# Minibinder variants against an EVE domain-containing protein

A loop tryptophan, with arginine and lysine side chains nearby, is the landmark of this site on an EVE domain-containing protein from Chloroflexota. All structures and outcomes here are computed, and no experiment backs them.

Target sequence: MPNTYWLINLKSEEYLKNSSNKRNQIFTNRDNKKVSRMLSGDMLIFYISDKNRFVGISEIRSDEAEELSNKNLSIKVKKINHLNINNSVDGDQIGPRLEYVKRWAPEKWRLAMVGSLHIISQNDYNLIDSSIKSHLN

Starting minibinder: SDNDVEDAVEDAFHAYGDQLSREDMELIAALVNGDMAGFTQTMKDKLIAALRRLVKLAEGHIEDPEELMERLEKIVQQ

Backbone model:
Amino acid sequence: MPNTYWLINLKSEEYLKNSSNKRNQIFTNRDNKKVSRMLSGDMLIFYISDKNRFVGISEIRSDEAEELSNKNLSIKVKKINHLNINNSVDGDQIGPRLEYVKRWAPEKWRLAMVGSLHIISQNDYNLIDSSIKSHLN
Amino acid sequence: SDNDVEDAVEDAFHAYGDQLSREDMELIAALVNGDMAGFTQTMKDKLIAALRRLVKLAEGHIEDPEELMERLEKIVQQ
């Protein structure tokens, strides 16, 4: 089956809280239905909404999430490329170019990111991935 | 848990949100993103009205629009 390209919308505080965890990505229980669809080999792009930045990519490394005692979900990941938020891809440089946002007026592209988890096209994934790679130091 | 209610609003917003006024879009976006800190009662009243307009647009895809609105009003007022 083809891989799915996920985009997660997080606040910087939430992103940083998980950033020390090398092997697992944590999701809130609200995302249970979407997380249950994730499969090993899927890709996860990180958009940090309060900073308006595309900051990283992880690969999903299990087909099944573990429910934690606080009801949050944990899924195994491999971190591929994660930039410092302060030196990452400016959302306004990439966002308006995404196929995912084309029905929104360009100045309102960020409204397409409303909600925590999204499925994007491979073309959009490739665009964001290339931009993140160009910012690696 | 109100996860299904919030999911329904998010789905409706992505399907029909561009048919709303800018103010309605921004109020509903704040709800879905959990950014309602500091909302006045006036802003909550406007959000409820905005949600009614969104639910009206999406009613063909909502099993019980009246129940959805009742649960949304409770969420907004808490």
């Amino acid at each position: 089956m083809p891989n799915t390209y996920w985009l997660i919308n997080l606040k910087s505080e939430e992103y940083l809280k998980n950033s020390s965890n090398k092997r697992n990505q944590i999701f809130t229980n609200r995302d249970n239905k979407k997380v249950s669809r994730m499969l090993s080999g899927d890709m996860l792009i990180f958009y940090i909404s309060d900073k308006n930045r595309f900051v990283g990519i992880s690969e999903i490394r299990s087909d099944e999430a573990e429910e934690l005692s606080n009801k949050n979900l944990s899924i195994k990941v491999k971190k591929i490329n994660h930039l410092n938020i302060n030196n990452s891809v400016d959302g306004d440089q990439i966002g308006p170019r995404l196929e995912y946002v084309k029905r929104w007026a360009p100045e309102k592209w960020r409204l397409a990111m409303v909600g925590s988890l999204h499925i994007i096209s491979q073309n959009d994934y490739n665009l964001i991935d290339s931009s993140i790679k160009s910012h690696l130091n | 848990s109100d996860n299904d209610v919030e999911d329904a609003v998010e789905d409706a917003f992505h399907a029909y949100g561009d048919q709303l006024s800018r103010e309605d879009m921004e109020l509903i976006a704040a709800l879905v993103n959990g950014d309602m800190a500091g909302f006045t009662q006036t802003m909550k009243d406007k959000l409820i009205a905005a949600l009614r307009r969104l639910v009206k647009l999406a009613e063909g895809h909502i099993e019980d629009p009246e129940e959805l609105m009742e649960r949304l009003e409770k969420i907004v007022q808490q």

The binder approaches mainly with its first two helices. Its F13 and M25 lie against that tryptophan, target W104, while acidic residues on helix 1 pair with target R30, K34 and R103. Mutations always refer to the binder. Each candidate is made from and compared with the current lead, initially the starting design.

## 1. N33D

N33D leaves the ranking about the same and is not kept. Like asparagine, aspartate at this helix 2 position hydrogen-bonds to the backbone of target G115. Binder D33 and A29 also settle against target V114, without a clear benefit.

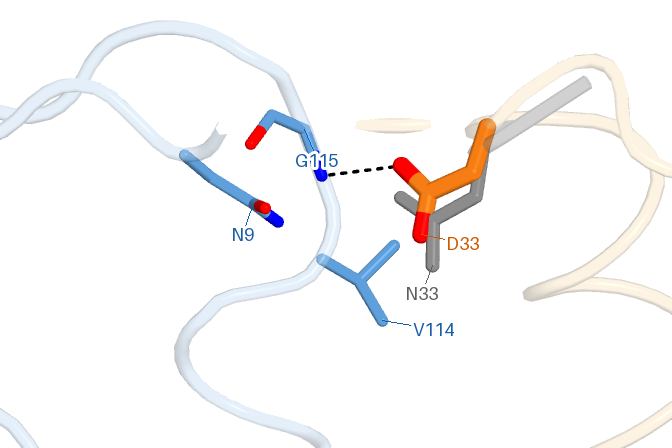
N33D, with the old side chain in gray, the new one in orange, and target N9, V114 and G115 in blue. These views use one predicted model apiece and draw its polar contacts as dashes; the text follows the consensus of the predictions, so the two can differ.

## 2. D7T+N33T

D7T+N33T ranks worse. Threonine cannot reproduce the salt bridge from helix 1 residue D7 to target R30, and it may be poorly shaped for the hydrogen bond to target G115. The binder is not placed reliably, and either mutation could be responsible.

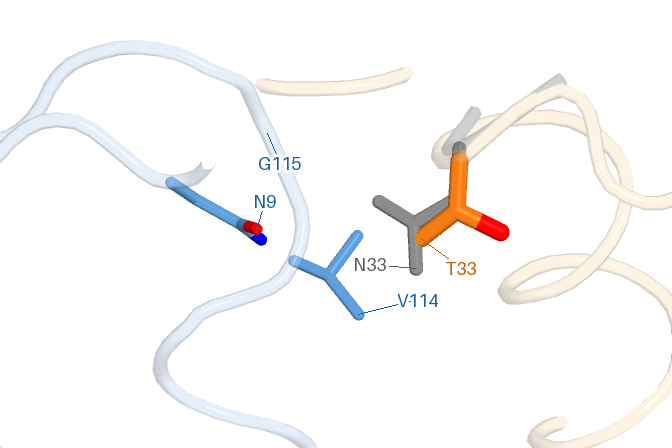
N33T laid onto the earlier design's pose, near target N9, V114 and G115.

## 3. A29Y+N33E

With A29Y+N33E, the modelled interaction gets weaker. A29 on helix 2 only grazes target L111 and V114 in the current lead. Tyrosine may be too large there, or glutamate too long for the bond to target G115, but the uncertain pose cannot settle this.

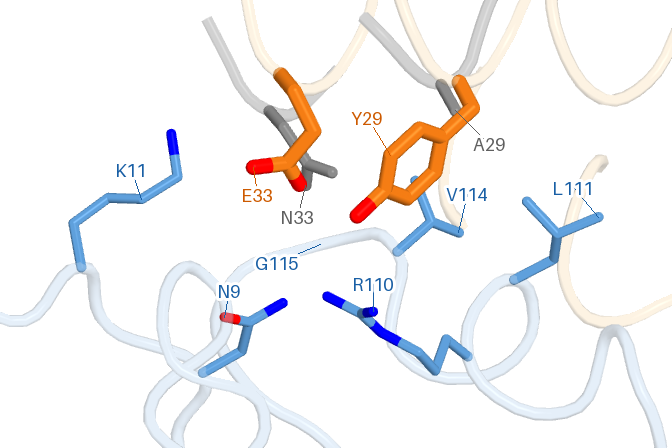
A29Y+N33E with target residues including L111, V114 and G115.

## 4. D7A+V32R

The candidate carrying D7A+V32R ranks worse. Alanine removes the charge that pairs with target R30. On helix 2, V32 rests against target V114 and makes a backbone hydrogen bond to target R30, so arginine could bring both crowding and repulsion. No dependable pose emerges to test either idea.

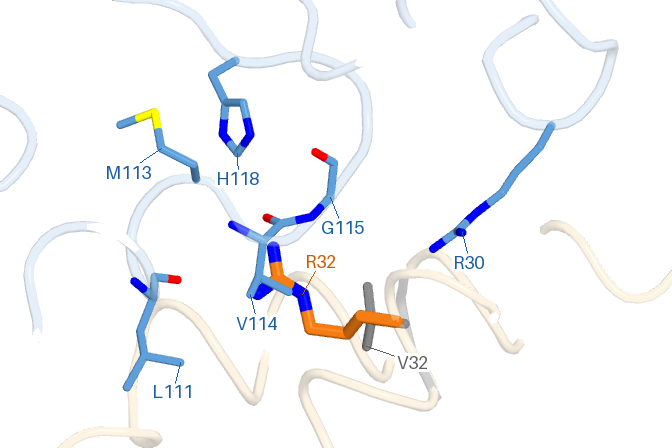
V32R superposed on the earlier design's pose, with target R30, L111, V114 and their neighbours.

## 5. A15Q+D35W

A15Q+D35W weakens the modelled interaction. In the current lead, A15 on helix 1 makes a backbone hydrogen bond to target R103, and loop residue D35 forms a salt bridge with target K11. Losing that charge pair is a plausible cost, although the new contacts are unresolved.

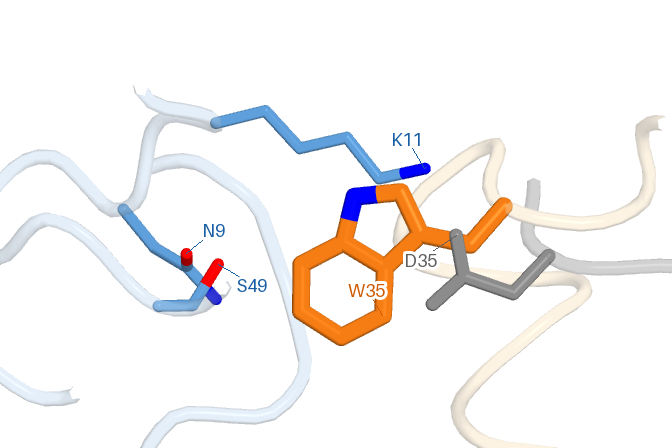
D35W beside target N9, K11 and S49.

## 6. E6I+D18T

E6I+D18T ranks better and becomes the current lead. Both helix 1 mutations give up salt bridges. I6 merely brushes target R30, while T18 lies against target R103 and W104 without the former charge pairing. A neutral side chain may suit the tryptophan's surroundings, but the contacts do not clearly explain the gain or assign it to either mutation.

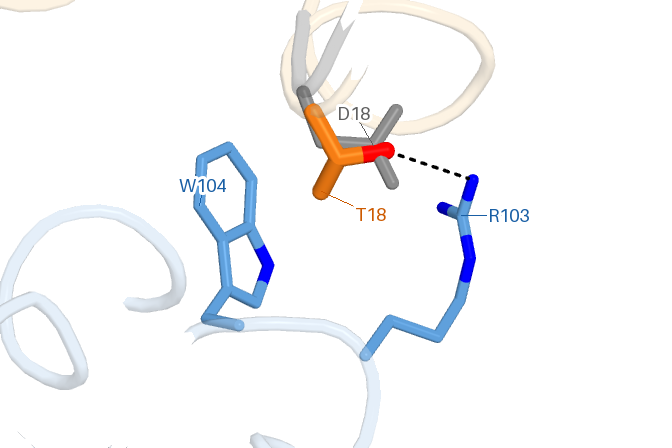
D18T next to target R103 and W104.

## 7. D35L

On its own, D35L ranks worse. The salt bridge from the binder loop to target K11 gives way to a glancing contact. Leucine has nothing to offer a lysine's positive charge, which probably accounts for the loss.

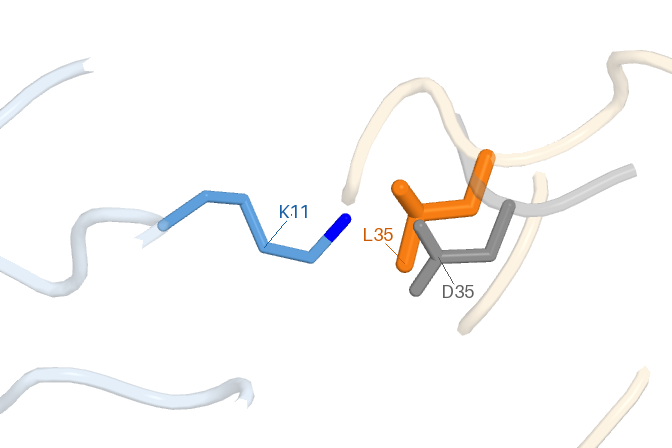
D35L and target K11.

## 8. H14E+A15E

The modelled interaction gets far weaker with H14E+A15E. H14 on helix 1 normally touches target A112, hydrogen-bonds to the backbone of target V114 and, like binder A15, bonds through its own backbone to target R103. Glutamate lacks histidine's ring and side-chain hydrogen-bond donor, so it may disrupt this network. The candidate's placement is too uncertain to confirm that.

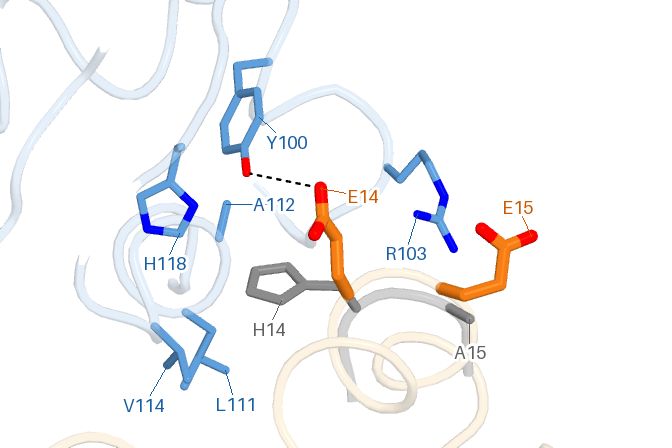
H14E+A15E among target residues including R103, A112 and V114.

## 9. N33F

N33F ranks far worse, and its binding geometry is undetermined. Phenylalanine has no polar group to replace asparagine's near the backbone of target G115, and its ring may not fit. Since aspartate is tolerated, this position appears to prefer a short, polar side chain.

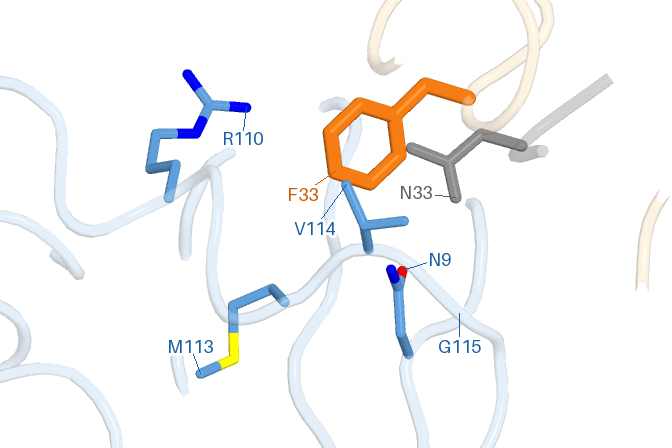
N33F with nearby target residues, including N9, V114 and G115.

## 10. D35E

D35E makes little difference to the ranking, so the current lead stays. Glutamate preserves the salt bridge with target K11 and also lies along that lysine. Set beside the leucine result, this suggests that charge matters more here than exact length.

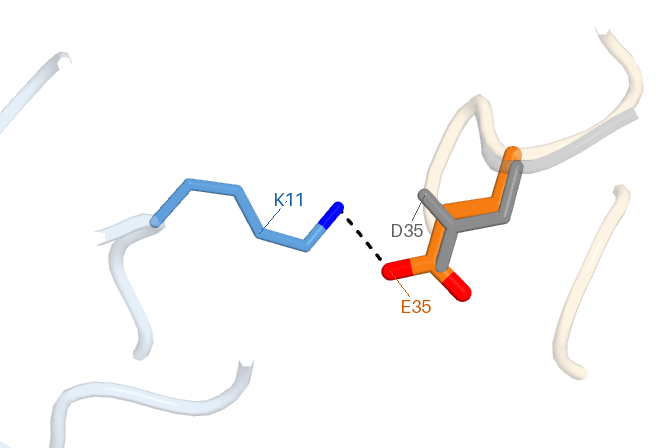
D35E alongside target K11.

## 11. H14D+M25F

H14D+M25F gives a far weaker modelled interaction, with no trustworthy pose. Aspartate may fail to replace histidine's contacts with target A112 and V114. On helix 2, a rigid phenylalanine may also fit less well than methionine against target W104 and L111. The two effects cannot be separated.

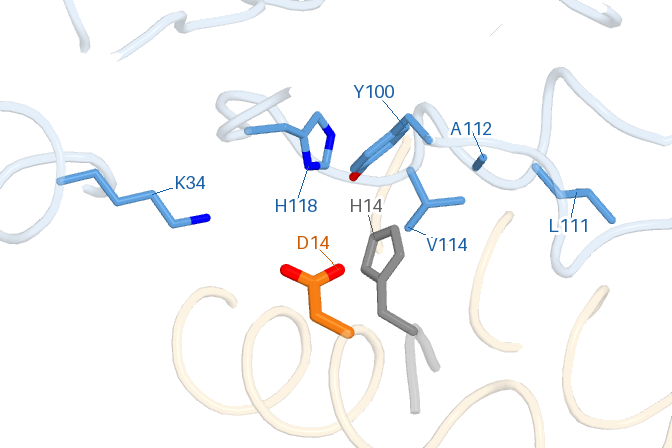
H14D amid target residues including Y100, A112, V114 and H118.

## 12. H14E+T18D

Together, H14E+T18D rank far worse. T18D restores the starting residue beside target R103 and W104, while H14E again removes the histidine that bonds to target V114. The new contacts cannot be read reliably. Because the starting design docks with D18, suspicion falls mainly on H14E.

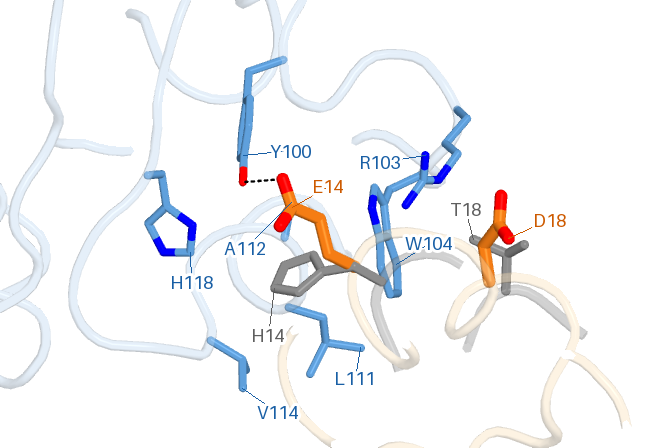
H14E+T18D with target R103, W104, A112, V114 and surrounding residues.

## 13. M25L

With M25L, the modelled interaction gets stronger, and the mutation joins the current lead. Leucine meets target W104 and L111 just as methionine does, so the partners alone do not explain the gain. It may fill this hydrophobic patch more snugly, or lose less flexibility on binding.

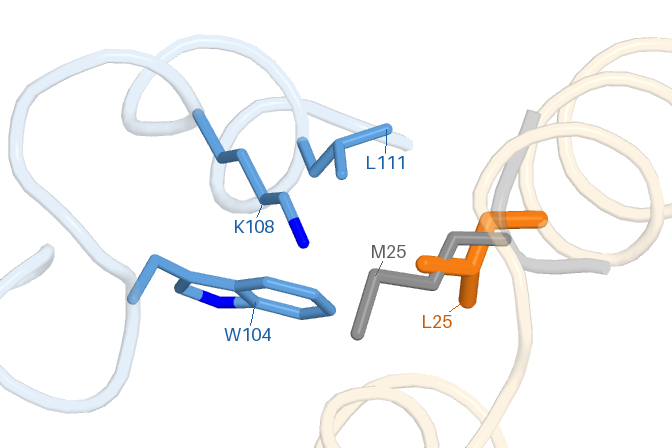
M25L near target W104, K108 and L111.

## 14. L25K

L25K ranks worse, so leucine stays. Lysine still reaches target W104 and L111, presumably through its hydrocarbon stem. The likely penalty comes from bringing a positive charge to a nonpolar patch on an already basic surface.

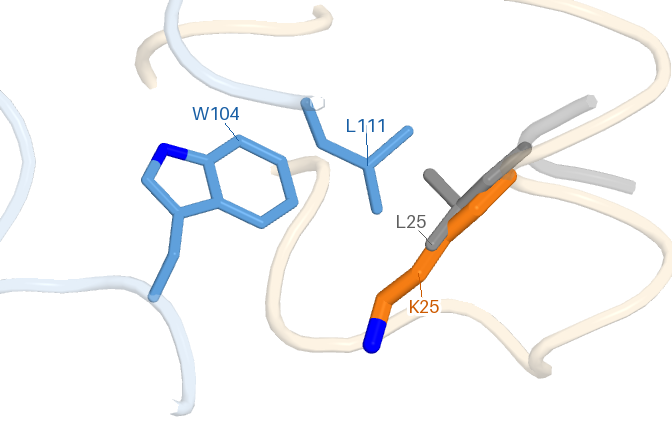
L25K beside target W104 and L111.

## 15. E10A

E10A makes the modelled interaction weaker. From helix 1, glutamate forms salt bridges with target R30 and K34, whereas alanine has no lasting contact with the target. These charge pairs seem to be a real support for the predicted interface.

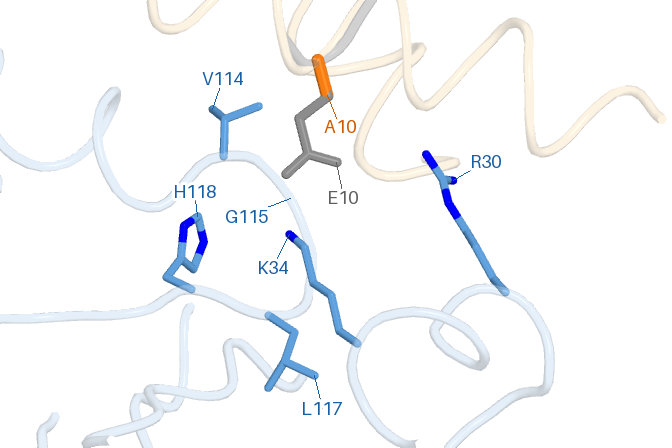
E10A with target residues including R30, K34 and G115.

## 16. N3Y

The ranking holds roughly level with N3Y, which is not carried forward. Near the start of helix 1, tyrosine retains asparagine's contact with target R30 and extends to target N29. Extra contact at this end of the interface apparently adds little.

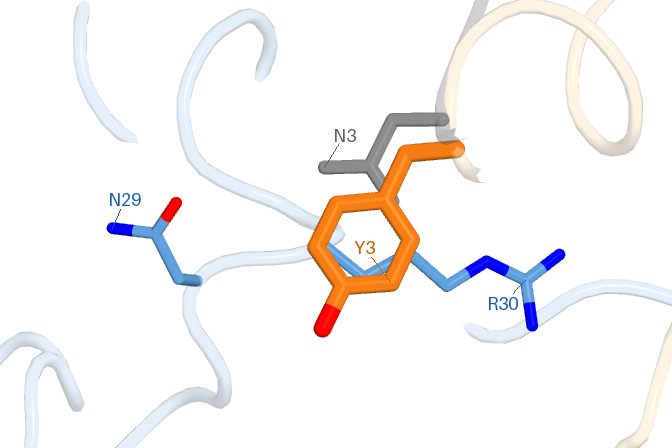
N3Y next to target N29 and R30.

## 17. R22D+N33D

R22D+N33D ranks better, and both mutations enter the current lead. On helix 2, R22 sits against the like-charged target K108, whereas D22 forms a salt bridge with it. D33 keeps the hydrogen bond to target G115 and adds contact with target V114. N33D alone is neutral in the starting design, so the charge reversal is the likelier cause, though it is not tested separately.

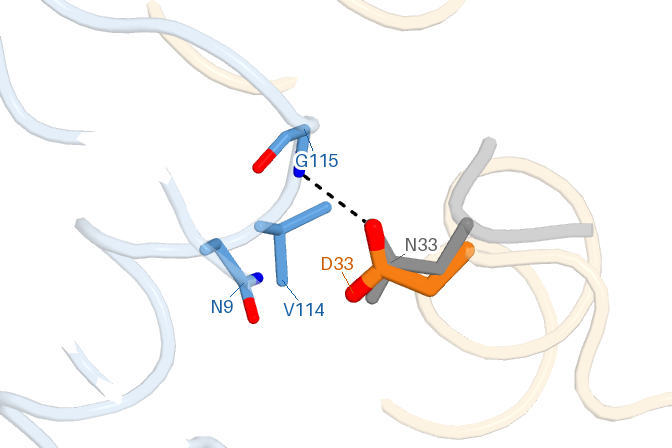
N33D with target N9, V114 and G115.

## 18. E10D+F13Y

E10D+F13Y leaves the modelled interaction far weaker. The shorter D10 loses the salt bridges to target R30 and K34 and only skims target V114 and G115. On helix 1, Y13 keeps phenylalanine's contacts with target W104, L111 and V114 and adds a hydrogen bond to the L111 backbone. Binder H14 gains a bond to the backbone of target A112, while binder D33 loses touch with target V114. The lost salt bridges probably hurt, as with E10A, but tyrosine may contribute to the larger drop.

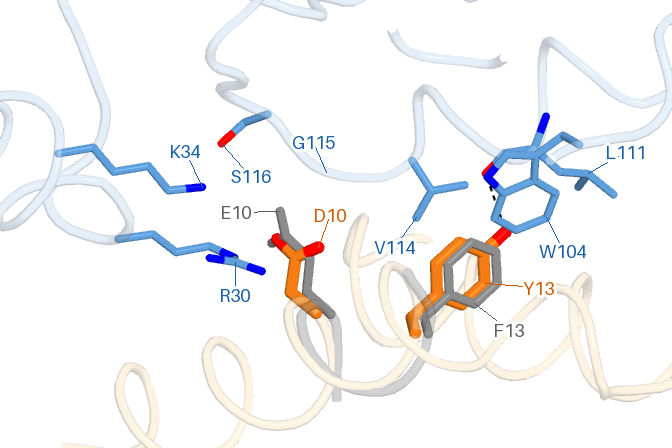
E10D+F13Y among target residues including R30, K34, W104 and L111.

## 19. A15E+E70K

A15E+E70K ranks about the same, and neither mutation is kept. The hydrogen bond from position 15 to target R103 uses the binder's backbone and survives the swap. Position 70 on helix 4 has no persistent target contact before or after. This tolerance of A15E points to H14E as the main problem in candidate 8.

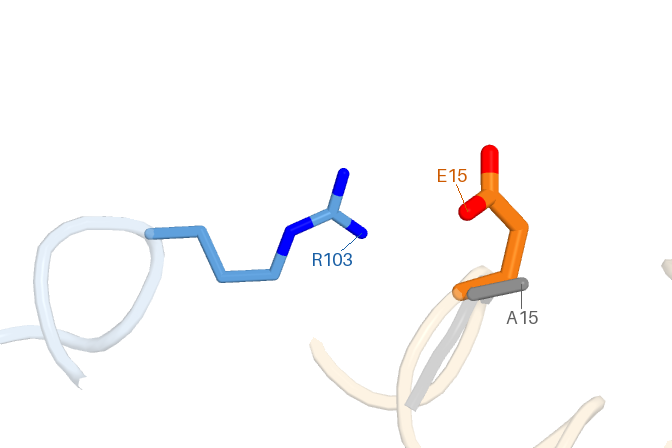
A15E beside target R103.

## The final design

Candidate 17 is the overall best, carrying E6I+D18T+R22D+M25L+N33D. It ranks far better than the starting design, and its interface is predicted with confidence.

Final sequence: SDNDVIDAVEDAFHAYGTQLSDEDLELIAALVDGDMAGFTQTMKDKLIAALRRLVKLAEGHIEDPEELMERLEKIVQQ

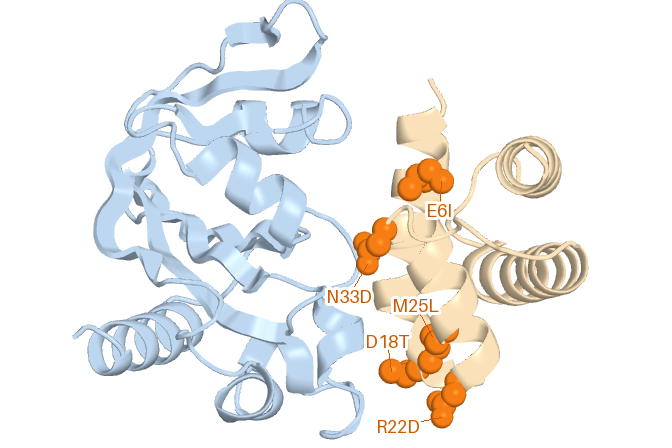
The final complex, with the target in pale blue, the binder in pale orange and side chains that differ from the start as orange spheres.

## What this target wants from a binder

The predictions favor a hydrophobic centre against target W104, L111 and V114, supplied by binder F13, L25, A29 and V32. At position 25, leucine outranks both methionine and lysine. The evidence for keeping the other three is less direct, since each changes only alongside another mutation.

Around that centre, they favor acids that reach the target's basic residues: glutamate at binder position 10 for R30 and K34, aspartate or glutamate at 35 for K11, and probably aspartate at 22 for K108 and at 7 for R30. Not every salt bridge is needed, as neutral binder I6 and T18 together outrank the original acids.

Along the target backbone at V114 and G115, the preferred binder residues are histidine at 14 and asparagine or aspartate at 33. Positions 3 and 15 appear more tolerant. The changes to avoid are phenylalanine at 33, lysine at 25, removing the charge at 10 or 35, the E10D+F13Y pair and, most likely, any acid at 14.